# Side-chain replacements in a minibinder against a glycerol operon regulatory protein

The surface that the binder covered on the bacterial glycerol operon regulatory protein was built from several helices, with adjoining strands and loops. It offered aromatic and aliphatic side chains interspersed with charged ones. Every structure and every binding outcome described here was predicted by computation, and none was measured.

Target sequence: MDCENDNSIKSISRALDILEVLAMHKDGLGITEIARKAGLCKSTAHRIAATLVERGYVEHDRTPGNYRLGLKYIEIASFYINSLELQTEARPFLWELTSQLGLTAHLGILDAHEVVYVEKLDLFPNVRLYSQIGFRVPAYCSSLGKCLLSGLSSGELEAVMARCPFERFTDRTITNLKELKQELRQVRLQGWALDNEEHDIDYRCVGAPIFDYRGDVIAAVSASGSSSNLTDERIPMVVEKVKDSAMNISQRLGYVP

Starting binder, 84 residues: MSVEEQIQAVNIELLDLIFGVQKLRKIPNEEQSKRALELFARLKDLIKETGNRDYDSVYAYAYIIMPDFLKDTPYLPVHFKVAQ

Modelled complex:
């Protein structure tokens, strides 16, 4: 399937490849490693990297000589992100949620059978957390995902989950569509979802759906933390706060309950 | 107080200020705008002082929300005004 590439501009594709390689390496890479991972000769990788450095997309540290992502792509992305009504309206409520609970607040959307994180806030930024903006987690084992899936019709759910492998992450993971449907029915009835160590042992999450003006579930908000912090005793209060946050955001988006 | 604790305290104060105003759908006044800019500059300096790139996400998030917060004020600095 190679004829489509006659219309591609190889130097642009190669620049994007380098950016994607560097996105996976926060501390940066040397030019030899960039060339290897991007499938380029060293001289080509060097010339493209130099252009990206000139334009601010890449930074080059003289010591140890590594290249890493620069701030230019964030500058451009900020215009896009700030034009999105969902993220803009949600931020104050996400901050309120994390401030009141001392838990990490997330905002997520559904893409196929995965959740994409689109906002994350907490009081104590943990720069090593894997739930970064843009990261993906399987929907069936996350509270955000269960909220998002609960908004789908039965036919839509079956289509979305048709290619899901239902990987088991813990002894608590739901691993088949029948059990997932039962869980989602409960989520629809109660208006919130729990991730009870279903993806990571010692990690729990409470989520609630966000509705747009049509009443469709378009996003979800959650509060998450260690099981020692988000205890069984705390869950009823956390549920109340997360549902309130989700309703406030929904109303800002034009939802009339 | 460690540099990390200072980063946390400055970040919390900045977000409290910005999101407190935005939750009420208000435009920040002169005092709020200048304080936000001061906190942002201090946050940037503290993160640079650590040399720890793990804090880049804290800086990036603050960079994203500052132009939105200041957009309707005379205090939005030129470096936040990216041409479209």
């Amino acid at each position: 399937m190679d004829c489509e590439n006659d219309n591609s501009i190889k130097s642009i594709s190669r620049a994007l490849d380098i950016l994607e390689v560097l996105a996976m390496h926060k501390d940066g890479l040397g030019i030899t490693e960039i060339a290897r991972k991007a499938g380029l000769c060293k001289s080509t990788a060097h010339r493209i990297a130099a252009t990206l450095v000139e334009r601010g997309y890449v930074e080059h540290d003289r010591t140890p000589g590594n290249y890493r992502l620069g701030l230019k792509y964030i500058e451009i992305a900020s215009f896009y992100i700030n034009s999105l009504e969902l993220q803009t309206e949600a931020r104050p409520f996400l901050w309120e949620l994390t401030s009141q609970l001392g838990l990490t607040a997330h905002l997520g959307i559904l893409d196929a059978h995965e959740v994409v994180y689109v906002e994350k806030l907490d009081l104590f930024p943990n720069v090593r957390l894997y739930s970064q903006i843009g990261f993906r987690v399987p929907a069936y084992c996350s509270s955000l995902g269960k909220c998002l899936l609960s908004g789908l019709s039965s036919g839509e759910l079956e289509a979305v989950m048709a290619r899901c492998p239902f990987e088991r992450f813990t002894d608590r993971t739901i691993t088949n569509l029948k059990e997932l449907k039962q869980e989602l029915r409960q989520v629809r009835l109660q208006g919130w979802a729990l991730d009870n160590e279903e993806h990571d042992i010692d990690y729990r999450c409470v989520g609630a759906p966000i509705f747009d003006y049509r009443g469709d579930v378009i996003a979800a908000v959650s509060a998450s933390g260690s099981s020692s912090n988000l205890t069984d005793e705390r869950i009823p209060m956390v549920v109340e706060k997360v549902k309130d946050s989700a309703m406030n955001i929904s109303q800002r988006l034009g939802y009339v309950p | 107080m460690s540099v990390e604790e200072q980063i946390q305290a400055v970040n919390i104060e900045l977000l409290d200020l910005i999101f407190g105003v935005q939750k009420l759908r208000k435009i920040p006044n002169e005092e709020q705008s200048k304080r936000a800019l001061e906190l942002f500059a201090r946050l940037k300096d503290l993160i640079k002082e650590t040399g720890n790139r793990d804090y880049d996400s804290v800086y990036a998030y603050a960079y994203i929300i500052m132009p939105d917060f200041l957009k309707d004020t005379p205090y939005l600095p030129v470096h936040f005004k990216v041409a479209q």

In the starting model, the binder's first helix laid I12, L15, D16, F19 and K23 along the target helix bearing R91, P92, W95 and E96. Its third helix set Y59, A60, Y63 and I64 against the target stretch from L71 to N82, while binder Y61 reached target E119 and L121. Each variant made a single replacement in the current lead, the best design up to that point, and was compared with it.

## D16S

The replacement D16S left the modelled interaction essentially unchanged. In the binder's first helix, aspartate had rested against target W95 and formed a hydrogen bond with it. The smaller serine kept the hydrogen bond but gave up the packing, which therefore seemed to contribute little. The starting design remained the current lead.

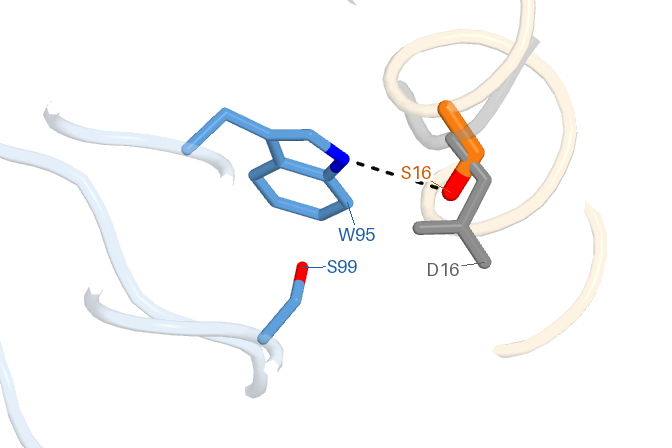
D16S beside target W95 and S99, with the old side chain in gray, the new one in orange and target residues in blue. Here and below, any dashes link polar atoms that lie close in one sampled model; the text follows the consensus of the predictions, so the two can differ.

## H79F

With H79F, the modelled interaction became stronger. Neither histidine nor phenylalanine at this site in the binder's fourth helix made a persistent contact with the target, so the contacts did not explain the gain. A more hydrophobic ring may have helped the helix settle within the binder. This variant became the current lead.

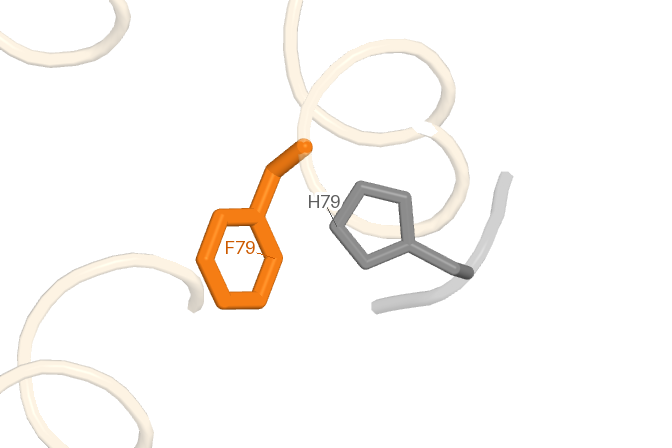
H79F, with the old binder laid onto the new pose and no target residue near enough to be drawn.

## D16Y

D16Y weakened the modelled interaction and was discarded. Tyrosine lay against target W95 and S99 but lacked aspartate's hydrogen bond to W95. Elsewhere, binder I12 lost contact with W95, and binder R53 gained a salt bridge to target D61. Since serine had been tolerated, the large ring may have been difficult to accommodate beside the target's tryptophan.

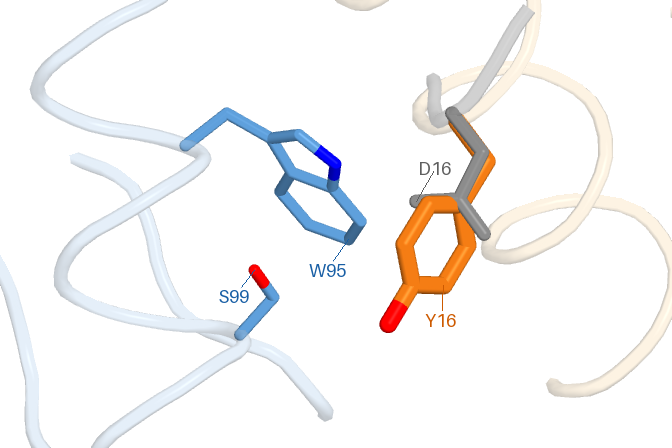
D16Y with target W95 and S99.

## Y55D

The modelled interaction was about as strong after Y55D as before. Tyrosine in the binder's third helix had leaned on V127 in a target loop, whereas aspartate found no lasting partner. That hydrophobic contact appeared dispensable, but removing it brought no advantage, and the current lead kept Y55.

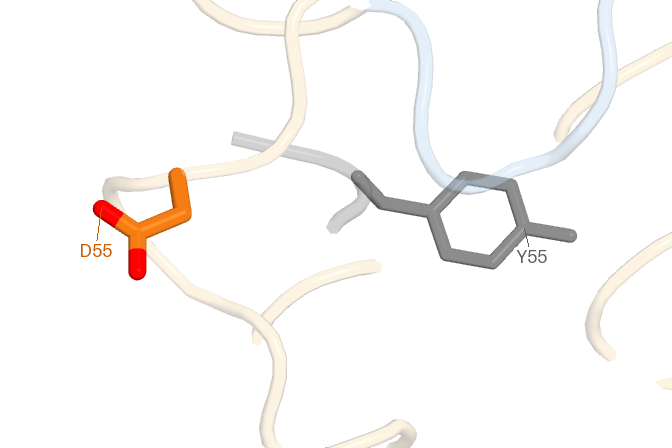
Y55D, with the old binder superimposed on the new pose and no target residue within drawing range.

## F19Y

F19Y made the modelled interaction much weaker. Like phenylalanine, tyrosine sat against target R91, P92 and W95, but contacts changed around it. Binder I7, Q8 and N11 gained contacts with the target loop at L123 and P125. Meanwhile, binder Y61 lost its hydrogen bond to target E119, and binder R25 and R53 lost their packing against target R252 and R68, respectively.

A hydroxyl needs both room and a hydrogen-bonding partner, and accommodating one here probably disturbed the wider interface. Phenylalanine was retained.

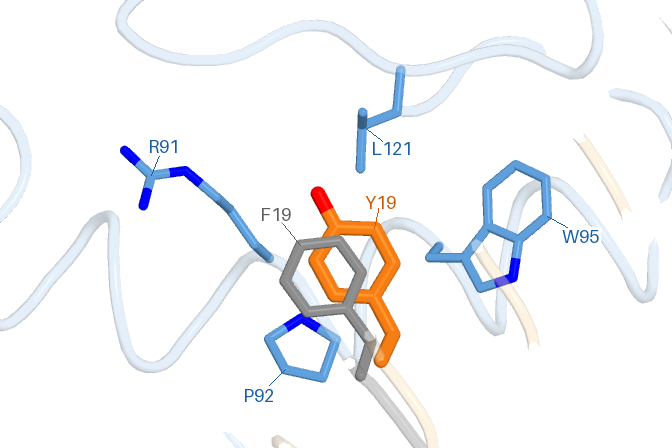
F19Y among target R91, P92, W95 and L121.

## K23M

A large weakening of the modelled interaction followed K23M, in the binder's first helix. Lysine had lain across target P92 and F93 and formed a salt bridge with target E96. Methionine preserved that packing and the backbone hydrogen bond to target R252, and it also touched E96, but it had no charge to offer the carboxylate. The missing salt bridge was the likeliest cause, and the current lead kept K23.

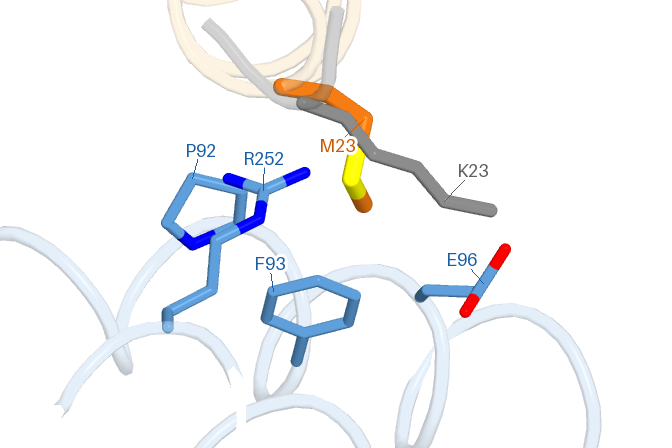
K23M with target P92, F93, E96 and R252.

## Q22D

Q22D made no appreciable difference to the modelled interaction. Glutamine in the first helix had only grazed target P92 and R252. Aspartate settled against P92 and made a backbone hydrogen bond to R252, while neighbouring binder K23 lost its contact with P92. The gains and the loss may have offset each other. The replacement was not carried forward.

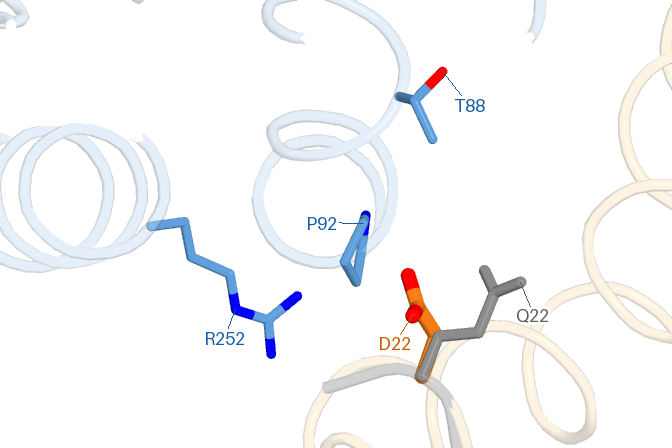
Q22D near target T88, P92 and R252.

## Y61F

The modelled interaction grew weaker with Y61F. The ring, on the binder's third helix, still met target L121, but removing the hydroxyl eliminated the hydrogen bond to target E119. Binder I64 also lost contact with target S78. This suggested that the hydroxyl was useful because it had a carboxylate partner within reach, and tyrosine stayed in place.

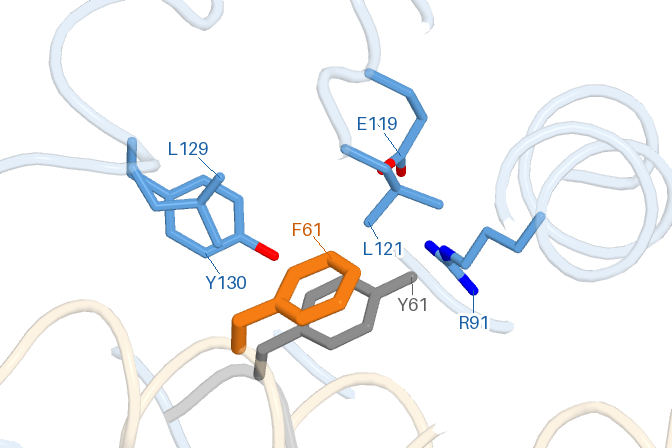
Y61F with target R91, E119, L121, L129 and Y130.

## F19W

F19W greatly weakened the modelled interaction and was rejected. Tryptophan kept the contacts with target R91, P92 and W95 and extended to L121 and L129, but the binder shifted on the target. Binder N11 and L15 gained contacts with target P125, as did binder I47 with target V127. In the third helix, V58 lost target P125, Y59 lost target L71, and Y61 lost its hydrogen bond to target E119.

Both enlargements of F19 thus broke the same hydrogen bond. The site appeared to fit phenylalanine closely, so that a bigger ring came at the expense of contacts elsewhere.

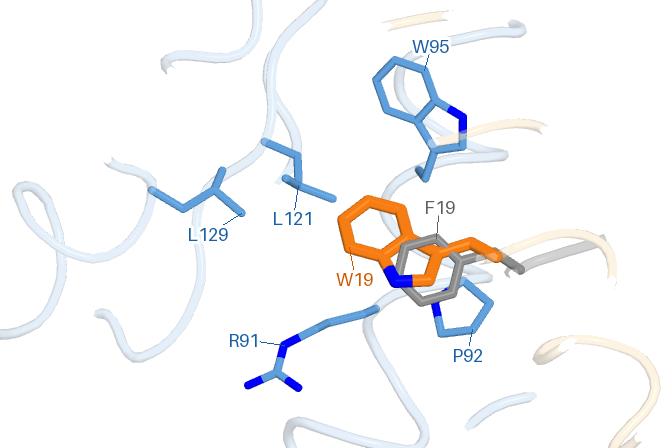
F19W among target R91, P92, W95, L121 and L129.

## Y55H

After Y55H, the modelled interaction held steady. Histidine gave up tyrosine's contact with target V127 and merely brushed target N126, while binder D68 gained a salt bridge to target R91. Together with Y55D, this pointed to a permissive position. The current lead did not change.

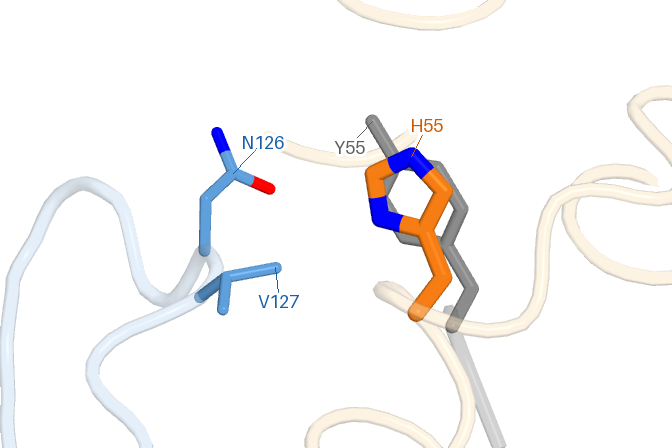
Y55H beside target N126 and V127.

## D16L

D16L neither strengthened nor weakened the modelled interaction noticeably, and it was not adopted. Leucine made only glancing contact with target W95 and could not form aspartate's hydrogen bond. Binder I12 also lost W95, and binder D68 formed a salt bridge with target R91.

This variant helped to interpret D16Y. Both lacked the hydrogen bond and the I12 contact, yet only tyrosine was penalized. Its bulk or shape was therefore a more plausible cause than either loss alone.

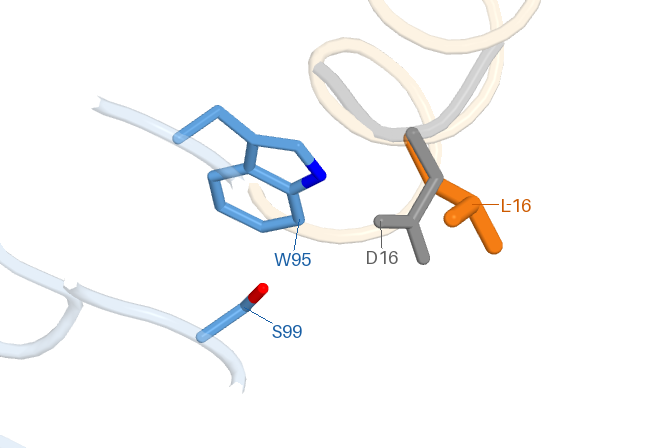
D16L with target W95 and S99.

## Y63F

Y63F strengthened the modelled interaction and joined H79F in the current lead. Both rings, projecting from the third helix, rested against target I74 and E75, so no change of partners accounted for the result. The tyrosine had made no hydrogen bond to the target, and removing its hydroxyl may have spared the cost of partly burying an unpaired polar group. The same replacement had been unfavorable at binder Y61, where the hydroxyl did have a partner.

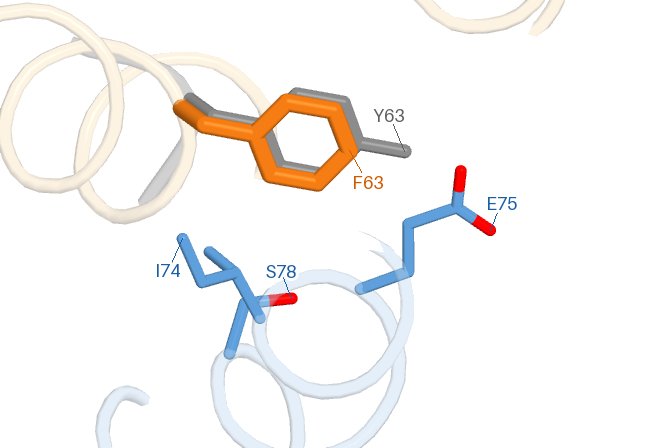
Y63F next to target I74, E75 and S78.

## I12L

The I12L variant matched the current lead in modelled interaction strength. Leucine touched target W95 and L123 from the first helix, just as isoleucine had. The two side chains have the same size but different branching, and this site apparently accepted either shape. Isoleucine was kept.

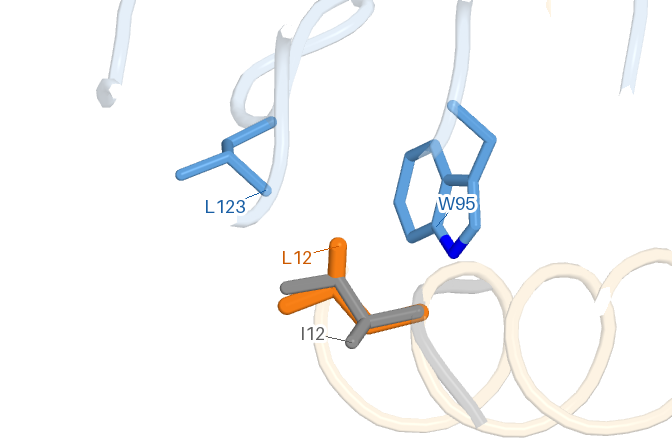
I12L with target W95 and L123.

## P67V

A stronger modelled interaction resulted from P67V, which was carried forward. Proline in the third helix had only skimmed target S78 and N82, whereas valine nestled against S78 and F79. Elsewhere, binder Q8 gained a hydrogen bond to the backbone of target L123, and binder K23 lost contact with target P92.

The new hydrophobic contact with the target's phenylalanine offered a plausible explanation. Replacing proline also restored a backbone amide hydrogen and removed a ring constraint, either of which might have helped the helix.

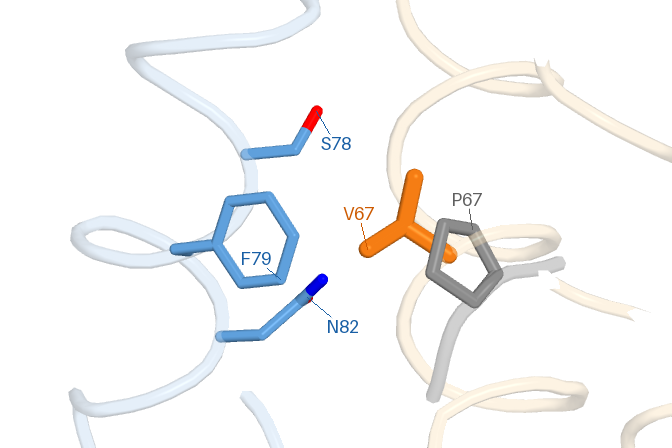
P67V beside target S78, F79 and N82.

## R25M

R25M left the strength of the modelled interaction about where it had been. Arginine, in the loop after the binder's first helix, had lain against target R252, bringing like charges together. Methionine kept the contact without the charge. Any repulsion may have been small, perhaps because water screened it, and the current lead kept R25.

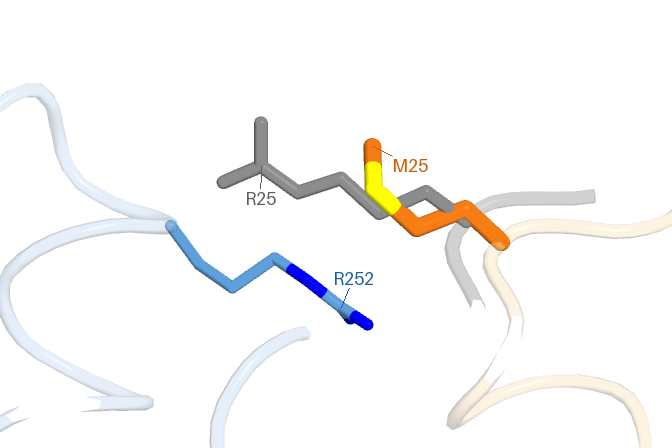
R25M alongside target R252.

## H79F/Y63F/P67V

The best design overall carried H79F/Y63F/P67V, and its modelled interaction was much stronger than that of the starting binder.

Final sequence: MSVEEQIQAVNIELLDLIFGVQKLRKIPNEEQSKRALELFARLKDLIKETGNRDYDSVYAYAFIIMVDFLKDTPYLPVFFKVAQ

Its interface was predicted with confidence. The first helix kept its original sequence, while binder V67, L76 and F80 gathered around target F79. The binder's own F79 made no steady contact with the target.

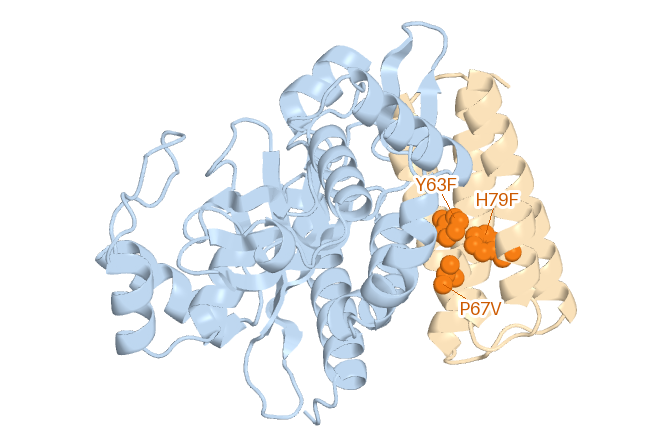
The whole final complex, with the target in pale blue, the binder in pale orange and the side chains that differ from the start as orange spheres.

## What this target wants from a binder

The predictions favored an interface anchored by binder positions 19, 23 and 61: phenylalanine against target R91, P92 and W95, a positively charged lysine paired with target E96, and a tyrosine hydroxyl directed at target E119. Along the target helix from I74 to F79, they favored nonpolar side chains, with phenylalanine at binder position 63 and valine at 67. Phenylalanine was also preferred at binder position 79, apparently for an indirect reason.

Binder positions 12, 22, 25 and 55 tolerated the replacements tried, and position 16 accepted serine or leucine as well as aspartate. The changes to avoid, according to the predictions, were enlarging the binder's F19, neutralizing K23, removing the hydroxyl of Y61 and placing a bulky tyrosine at position 16.